How can an antibody grip a surface where exposed hydrophobic side chains lie between acidic and basic ones? It must cover the greasy parts while giving nearby charges suitable partners. That is the problem posed by this site on the bacteriophage T5 Orf172 DNA-binding domain-containing protein.

Target: MIKLRVNSKNTEKPLPEDGILYILFFRMEDKELVKIGVTSRDDIEIRVSEILVSIFKKYREFPYCRPKRFRKTEKVFEKERFLHKYFEKRRYTTAKKFSGSTEFFEVPLDEVVQVYEDLLEGKIGCEG

Starting antibody Fv: VH: QVQLQESGPGLVAPSQSLSITCTVSGFSLADYMVNWVRQPPGKGLEWLGMILGEDVINYNSALKSRLSISKDNSKSQVFLKMNSLHTDDTARYYCARNRNWALAYWGQGTTVTVSS VL: DIVLTQSPASLSASVGETVTITCRASGNIDGDLAWYQQKQGKSPQLLVYYASNLADGVPSRFSGSGSGTQYSLKINSLQPDDFGSYYCQHSGPRATFGGGTKLEIK

A model of the two together, with the target as the first chain:
Amino acid sequence: MIKLRVNSKNTEKPLPEDGILYILFFRMEDKELVKIGVTSRDDIEIRVSEILVSIFKKYREFPYCRPKRFRKTEKVFEKERFLHKYFEKRRYTTAKKFSGSTEFFEVPLDEVVQVYEDLLEGKIGCEG
Amino acid sequence: QVQLQESGPGLVAPSQSLSITCTVSGFSLADYMVNWVRQPPGKGLEWLGMILGEDVINYNSALKSRLSISKDNSKSQVFLKMNSLHTDDTARYYCARNRNWALAYWGQGTTVTVSS
Amino acid sequence: DIVLTQSPASLSASVGETVTITCRASGNIDGDLAWYQQKQGKSPQLLVYYASNLADGVPSRFSGSGSGTQYSLKINSLQPDDFGSYYCQHSGPRATFGGGTKLEIK
């Protein structure tokens, strides 16, 4: 079976299917934004720091940021794809490009959290 | 077991430079922010600066001209240098690691006395 | 830079009492506020982060609250081990500390 990658260079080992599926709340560019992503790191603070450094290198300031959800779960890439597809029409294009800049959505936080919880509880499926 | 330990010179003359090393264990220095904080005898805490990633460094604005923070990830060490010392730079110097932007892990601190 | 004004500078209280320490920021810090306890001769210890979240192992008789520019640490039913100094901190990449509150036994 061929495993397809939709992001970035494929120069590293494949990420494990388990990982942290996260929701981060941002206030930047005069908007309230939600970033939906995954990390194989075992501490959400490591991923938050990586993102904040990447933003700082382009914007020369740190945005307001709060991790809102960060549960370790199976099939993490499938679940990320589900959430990205669910909110696709509200994807936000940031003014500057940086690592992860394509994973922002202009959507109320409470709505994203509800869909996230429903997905992890199995109330909605991540059938492809 | 996150641990941080400061090592400094103890006694330093005025007008000289202070160098303190923070040696860390139980985490990768590349992954976390490290802060420097000092406390003069009988006084409050004063933030000196922080380093995050390779080159994101912020300093206390009042002390910026005299401070330099750097690190060596391969040695698990963070360095604080302060130039042009005065006697009121006498303090206990701490390094601390973040959790949720707060300083959850502190070294024991090292006392530096600036005196002739 | 954000300036934190911590009140009171010192406070005397008896075991079993409830006390409140306040921290006022010179500008909105959006809940980026931490509280620390420091006992004499010891390193500071984190009590509260993000204004209201207790750090691991901190007893529930401690509570943090506030938003915007006004924040408080409340200690219910004081224990002998609670006496010492308390500091607030604007927690982030450019941090600052309040001036401290010394909590002494009456």
């Amino acid at each position: 079976m061929i495993k397809l990658r939709v992001n970035s260079k494929n120069t590293e080992k494949p990420l494990p299917e388990d990982g942290i599926l996260y929701i981060l709340f941002f206030r930047m560019e005069d908007k309230e934004l939600v970033k939906i992503g995954v990390t194989s790191r075992d501490d959400i603070e490591i991923r938050v720091s990586e993102i904040l450094v990447s933003i700082f290198k382009k914007y020369r300031e740190f945005p307001y940021c709060r991790p809102k959800r960060f549960r370790k779960t199976e099939k993490v890439f499938e679940k990320e794809r589900f959430l990205h597809k669910y909110f696709e029409k509200r994807r936000y294009t940031t003014a500057k490009k940086f690592s992860g800049s394509t994973e922002f959505f202009e959507v109320p936080l409470d709505e994203v959290v509800q869909v996230y919880e429903d997905l992890l509880e199995g109330k909605i499926g991540c059938e492809g | 077991q996150v641990q941080l330990q400061e090592s400094g010179p103890g006694l330093v003359a005025p007008s000289q430079s202070l160098s303190i090393t923070c040696t860390v264990s139980g985490f990768s220095l590349a992954d976390y922010m490290v802060n420097w904080v000092r406390q003069p005898p009988g006084k409050g805490l004063e933030w000196l600066g922080m380093i995050l990633g390779e080159d994101v460094i912020n300093y206390n604005s009042a002390l910026k001209s005299r401070l330099s923070i750097s690190k060596d990830n391969s040695k698990s060490q963070v360095f604080l240098k302060m130039n042009s010392l005065h006697t009121d730079d006498t303090a206990r110097y701490y390094c601390a690691r973040n959790r949720n932007w707060a300083l959850a892990y502190w070294g024991q601190g090292t006392t530096v006395t600036v005196s002739s | 830079d954000i300036v934190l004004t911590q009140s009171p500078a010192s406070l005397s209280a008896s075991v079993g009492e409830t006390v409140t320490i306040t921290c006022r920021a010179s500008g909105n810090i959006d809940g980026d506020l931490a509280w620390y306890q420091q006992k004499q001769g010891k390193s500071p210890q984190l009590l509260v982060y993000y204004a209201s979240n207790l750090a691991d192992g901190v007893p529930s008789r401690f509570s943090g609250s506030g938003s915007g520019t006004q924040y408080s640490l409340k200690i219910n039913s004081l224990q002998p081990d609670d006496f010492g100094s308390y500091y607030c901190q604007h927690s982030g990449p450019r941090a600052t500390f309040g001036g401290g509150t010394k909590l002494e036994i009456k």

All structures and outcomes here are computed, and none has been tested experimentally. Numbering is sequential along each chain. Antibody residues are marked heavy or light, and the others belong to the target. Each variant is compared with the parent, the best design so far.

## Variant 1

Heavy D55 grazes target K57, and heavy V56 rests against V53, F56 and F62. What do heavy D55→S and V56→L do in CDR-H2?

Result: They are expected to reduce affinity sharply, and no reliable pose emerges. Leucine may crowd the hydrophobic patch, or the lost charge may matter.

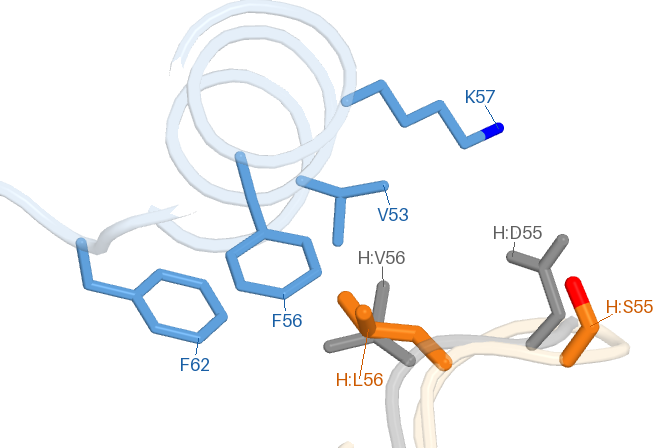
Heavy D55→S and V56→L, overlaid on the parent's pose near target V53, F56, K57 and F62, with old side chains gray, new ones orange and the target blue. In every panel, a dashed line is a polar contact in that particular model; the text counts only contacts that most of the models share.

## Variant 2

Heavy N100 brushes target E45, while light D32 forms a salt bridge with R66. How do heavy N100→T and light D32→E fare?

Result: The prediction is essentially level, so the parent stays. Threonine gains a backbone hydrogen bond to E45, and glutamate keeps the bridge while reaching Y64. Added contacts need not mean improvement.

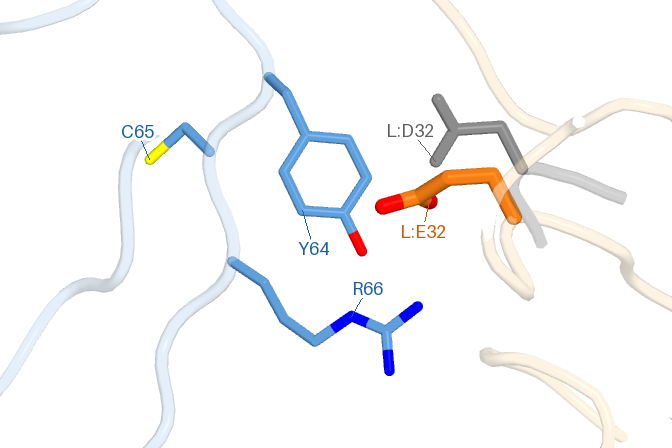
Light D32→E beside target Y64, C65 and R66.

## Variant 3

Heavy W101 lies against target L52, and light Y50 against R66. What follows from heavy W101→I and light Y50→D?

Result: The variant comes out far behind in the prediction, without a dependable pose. Aspartate could in principle pair with arginine, but losing two aromatic rings probably removes too much packing surface.

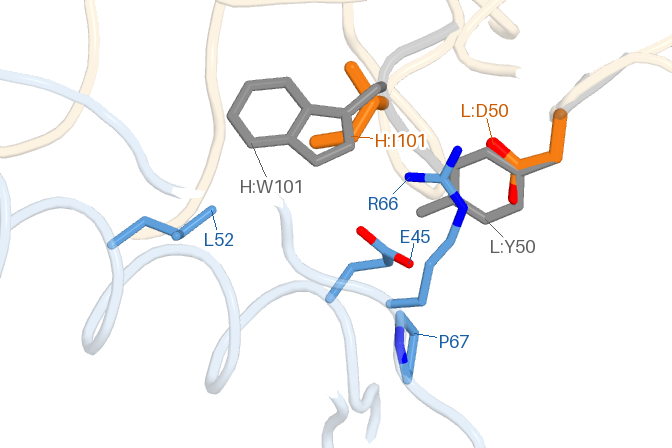
Heavy W101→I and light Y50→D, overlaid on the parent's pose near target E45, L52, R66 and P67.

## Variant 4

Heavy Y32 hydrogen-bonds to target D43 and covers I46, while heavy N58 skims F62. Where do heavy Y32→M and N58→R lead?

Result: The pair is expected to hurt. Arginine reaches F56, and heavy R99 gains a salt bridge to D43, but methionine makes only glancing contacts. Tyrosine's combination of ring and hydroxyl may be hard to replace.

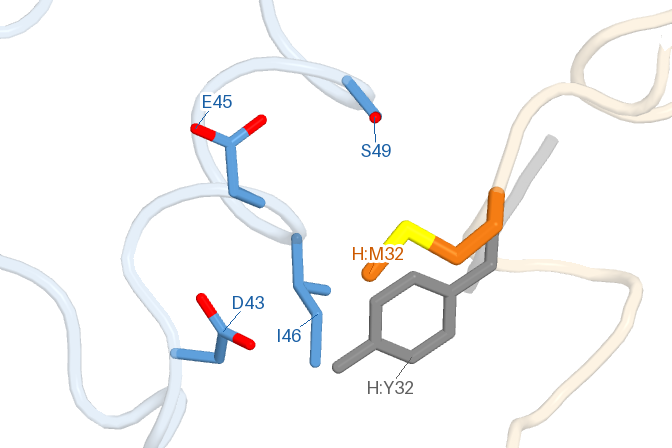
Heavy Y32→M near target D43, E45, I46 and S49.

## Variant 5

Heavy V56 meets target V53, F56 and F62, whereas light G92 has no steady partner. What about heavy V56→A with light G92→M?

Result: This is expected to enhance affinity, and it becomes the parent. Alanine keeps both phenylalanines, methionine meets Y64, and the pose shifts. Heavy D31 trades its R41 salt bridge for a backbone hydrogen bond to S49. A smaller residue may let CDR-H2 settle differently, though either mutation could be responsible.

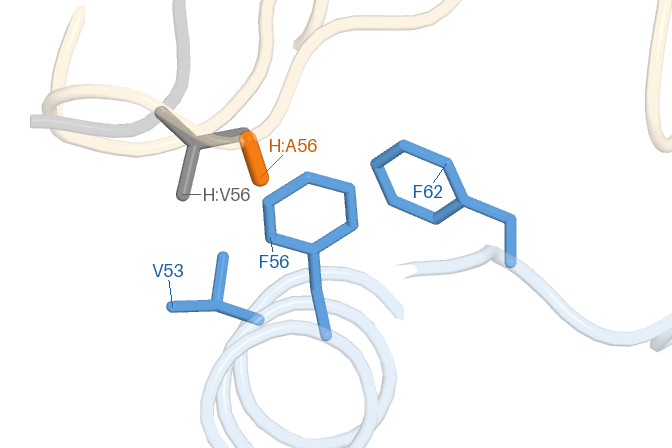
Heavy V56→A beside target V53, F56 and F62.

## Variant 6

Heavy A56 now touches target F56 and F62, and light M92 touches Y64. What happens with heavy A56→V and light M92→V?

Result: A large loss of affinity is predicted. Heavy V56 regains V53, but light V92 finds no partner, and heavy W101 loses E45 and C65. The two branched side chains may disfavor the shifted pose.

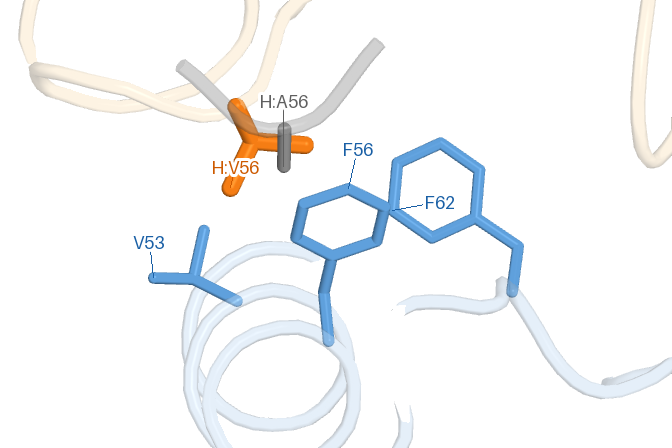
Heavy A56→V beside target V53, F56 and F62.

## Variant 7

Heavy I57 only brushes target F56 and F62, and light P93 sits against F62. How do heavy I57→T and light P93→Q compare?

Result: They come out ahead in the prediction and are carried forward. Threonine stays peripheral, while glutamine spans F62, Y64 and C65 and hydrogen-bonds to the C65 backbone. Heavy N98 and W101 gain hydrogen bonds to E45, although light M92 leaves Y64. Glutamine's reach and amide are a plausible explanation, but its effect is not isolated.

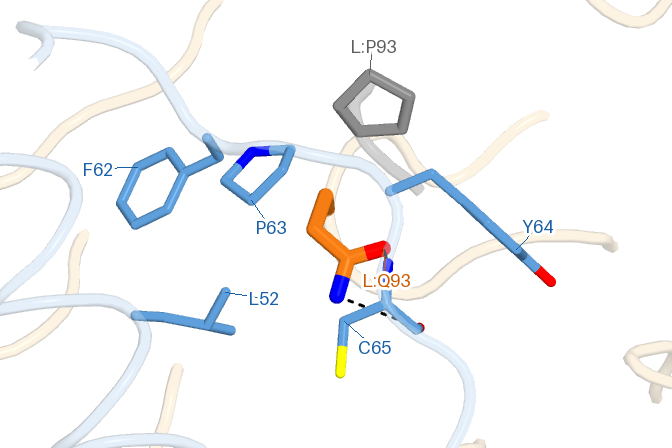
Light P93→Q among target L52, F62, P63, Y64 and C65.

## Variant 8

Heavy L52 nestles among target S49, L52, V53 and F62, while light Q93 engages F62, Y64 and C65. What comes of heavy L52→H and light Q93→G?

Result: These mutations are expected to hurt badly. Histidine hydrogen-bonds to S49 but loses target L52, and glycine makes no lasting contact. One new polar bond apparently cannot offset the lost packing and backbone bonds.

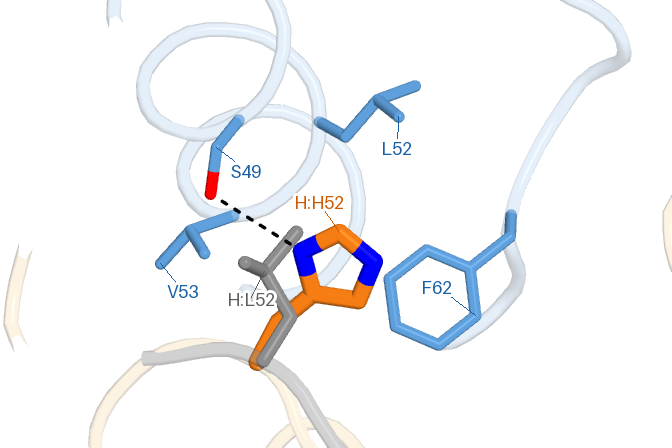
Heavy L52→H among target S49, L52, V53 and F62.

## Variant 9

Heavy M33 grazes target L52, and light Y50 lies across R66 and F70. What do heavy M33→I and light Y50→M change?

Result: Predicted affinity falls. Isoleucine makes no steady contact, and methionine keeps R66 but exchanges F70 for P67. A flexible chain may cover this surface less well than a flat ring.

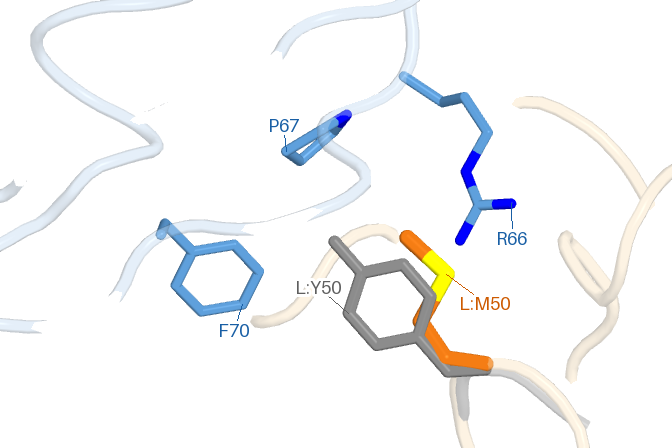
Light Y50→M near target R66, P67 and F70.

## Variant 10

Heavy W101 contacts target E45, V48, C65 and P67, and light Y50 contacts R66 and F70. What if we make heavy W101→V and light Y50→W?

Result: The variant comes out behind in the prediction. Valine keeps P67 and the backbone bond to E45, but lacks the indole NH that presumably bonds to C65. The new tryptophan reaches P67, K68 and F70 while giving up R66.

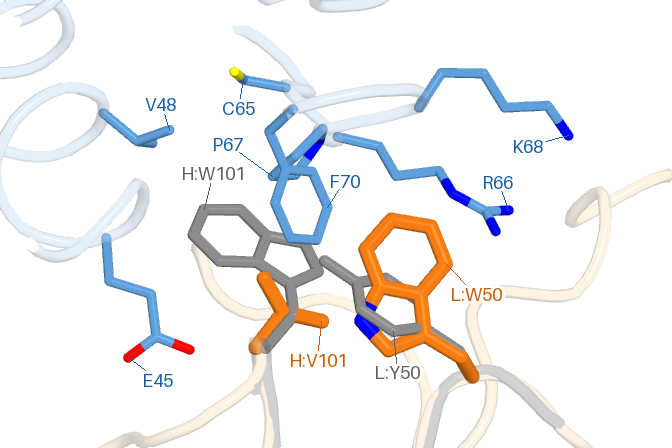
Heavy W101→V and light Y50→W near target E45, V48, C65, R66, P67, K68 and F70.

## Variant 11

Light I29 skims target Y64, and light Y50 covers R66 and F70. How does the interface respond to light I29→T and Y50→A?

Result: The pair is expected to reduce affinity. Threonine still skims Y64, but alanine hardly reaches R66. Light D30 and heavy W101 also lose hydrogen bonds, suggesting that the tyrosine helps position the interface.

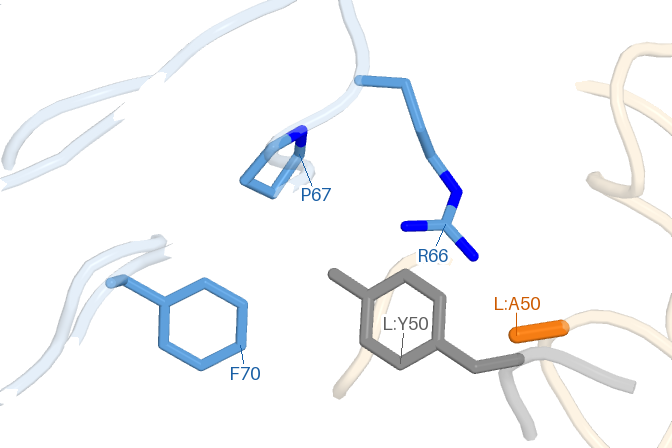
Light Y50→A near target R66, P67 and F70.

## Variant 12

Heavy T57 lies at the fringe of target F56 and F62, while light H90 presses on Y64. What do heavy T57→A and light H90→L bring?

Result: The prediction puts them behind the parent. Alanine stays marginal, leucine loses Y64, and heavy W101 loses both hydrogen bonds. Histidine may help shape CDR-L3 against the target.

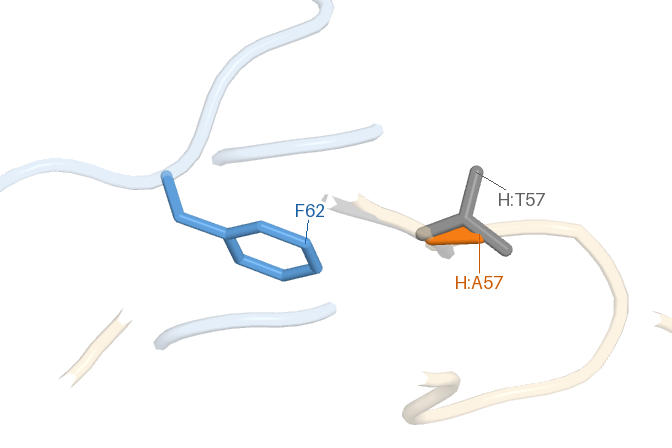
Heavy T57→A near target F62.

## Variant 13

Heavy D55 just reaches target F56, as light I29 does Y64. What is the effect of heavy D55→P and light I29→H?

Result: Affinity is expected to drop steeply. Proline still grazes F56 and histidine has no steady partner, which explains little. Altered loop shape is possible, since light D30 trades its R66 and K68 salt bridges for one with R27.

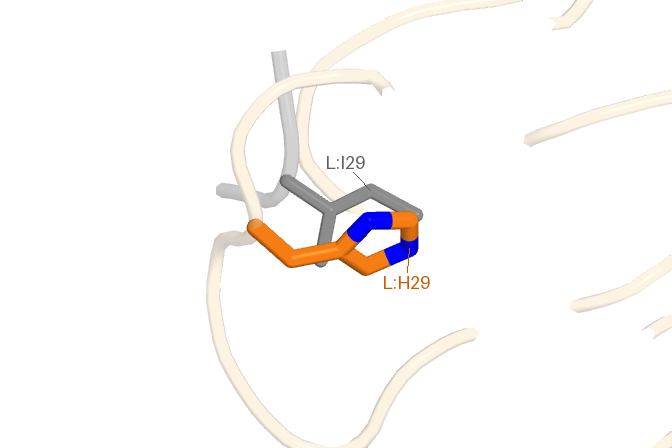
Light I29→H, with the parent overlaid on the new pose and no target residue close enough to draw.

## Variant 14

Light D32 hydrogen-bonds to target Y64 and leans on R66, which light Y50 also touches along with F70. How do light D32→E and Y50→W work together?

Result: They come out far behind in the prediction. Glutamate forms a salt bridge with R66 but loses Y64, tryptophan scarcely touches R66, and light D30 loses its bonds to it. D32→E appeared in a level variant earlier, so its partner mutation or the shifted pose may matter.

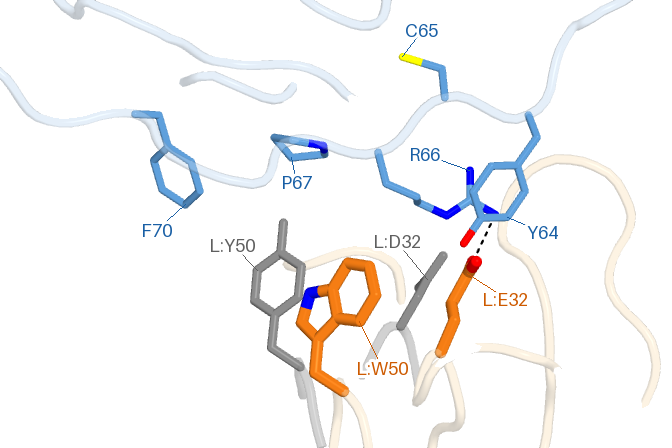
Light D32→E and Y50→W near target Y64, C65, R66, P67 and F70.

## What does this target want?

The best design is variant 7, carrying heavy V56→A and I57→T with light G92→M and P93→Q. It comes out far ahead of the start in the prediction.

Final design: VH: QVQLQESGPGLVAPSQSLSITCTVSGFSLADYMVNWVRQPPGKGLEWLGMILGEDATNYNSALKSRLSISKDNSKSQVFLKMNSLHTDDTARYYCARNRNWALAYWGQGTTVTVSS VL: DIVLTQSPASLSASVGETVTITCRASGNIDGDLAWYQQKQGKSPQLLVYYASNLADGVPSRFSGSGSGTQYSLKINSLQPDDFGSYYCQHSMQRATFGGGTKLEIK

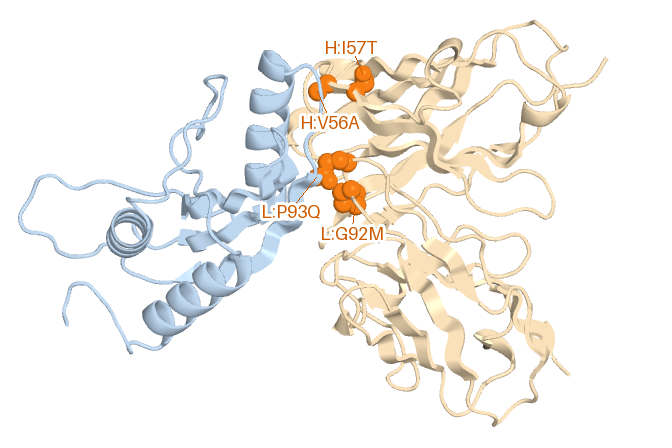
The final complex, with the target pale blue, the antibody pale orange and mutated side chains as orange spheres.

The predictions favor nonpolar cover for target L52, V53, F56 and F62, supplied by heavy M50, L52 and a small A56. Around target D43, E45 and I46, they favor heavy Y32's ring and hydroxyl, with hydrogen bonds from heavy N98, N100 and W101. The exposed C65 backbone suits side chains that both pack and hydrogen-bond, namely heavy W101 and light Q93. Along target Y64 to F70, they favor short acids at light 30 and 32, histidine at light 90 and tyrosine at light 50.

Because mutations come in pairs, these preferences remain inferences. The predictions argue against enlarging heavy 56, replacing the interface aromatics, and assuming that loop residues with few contacts, such as heavy D55 and light I29, are free to change.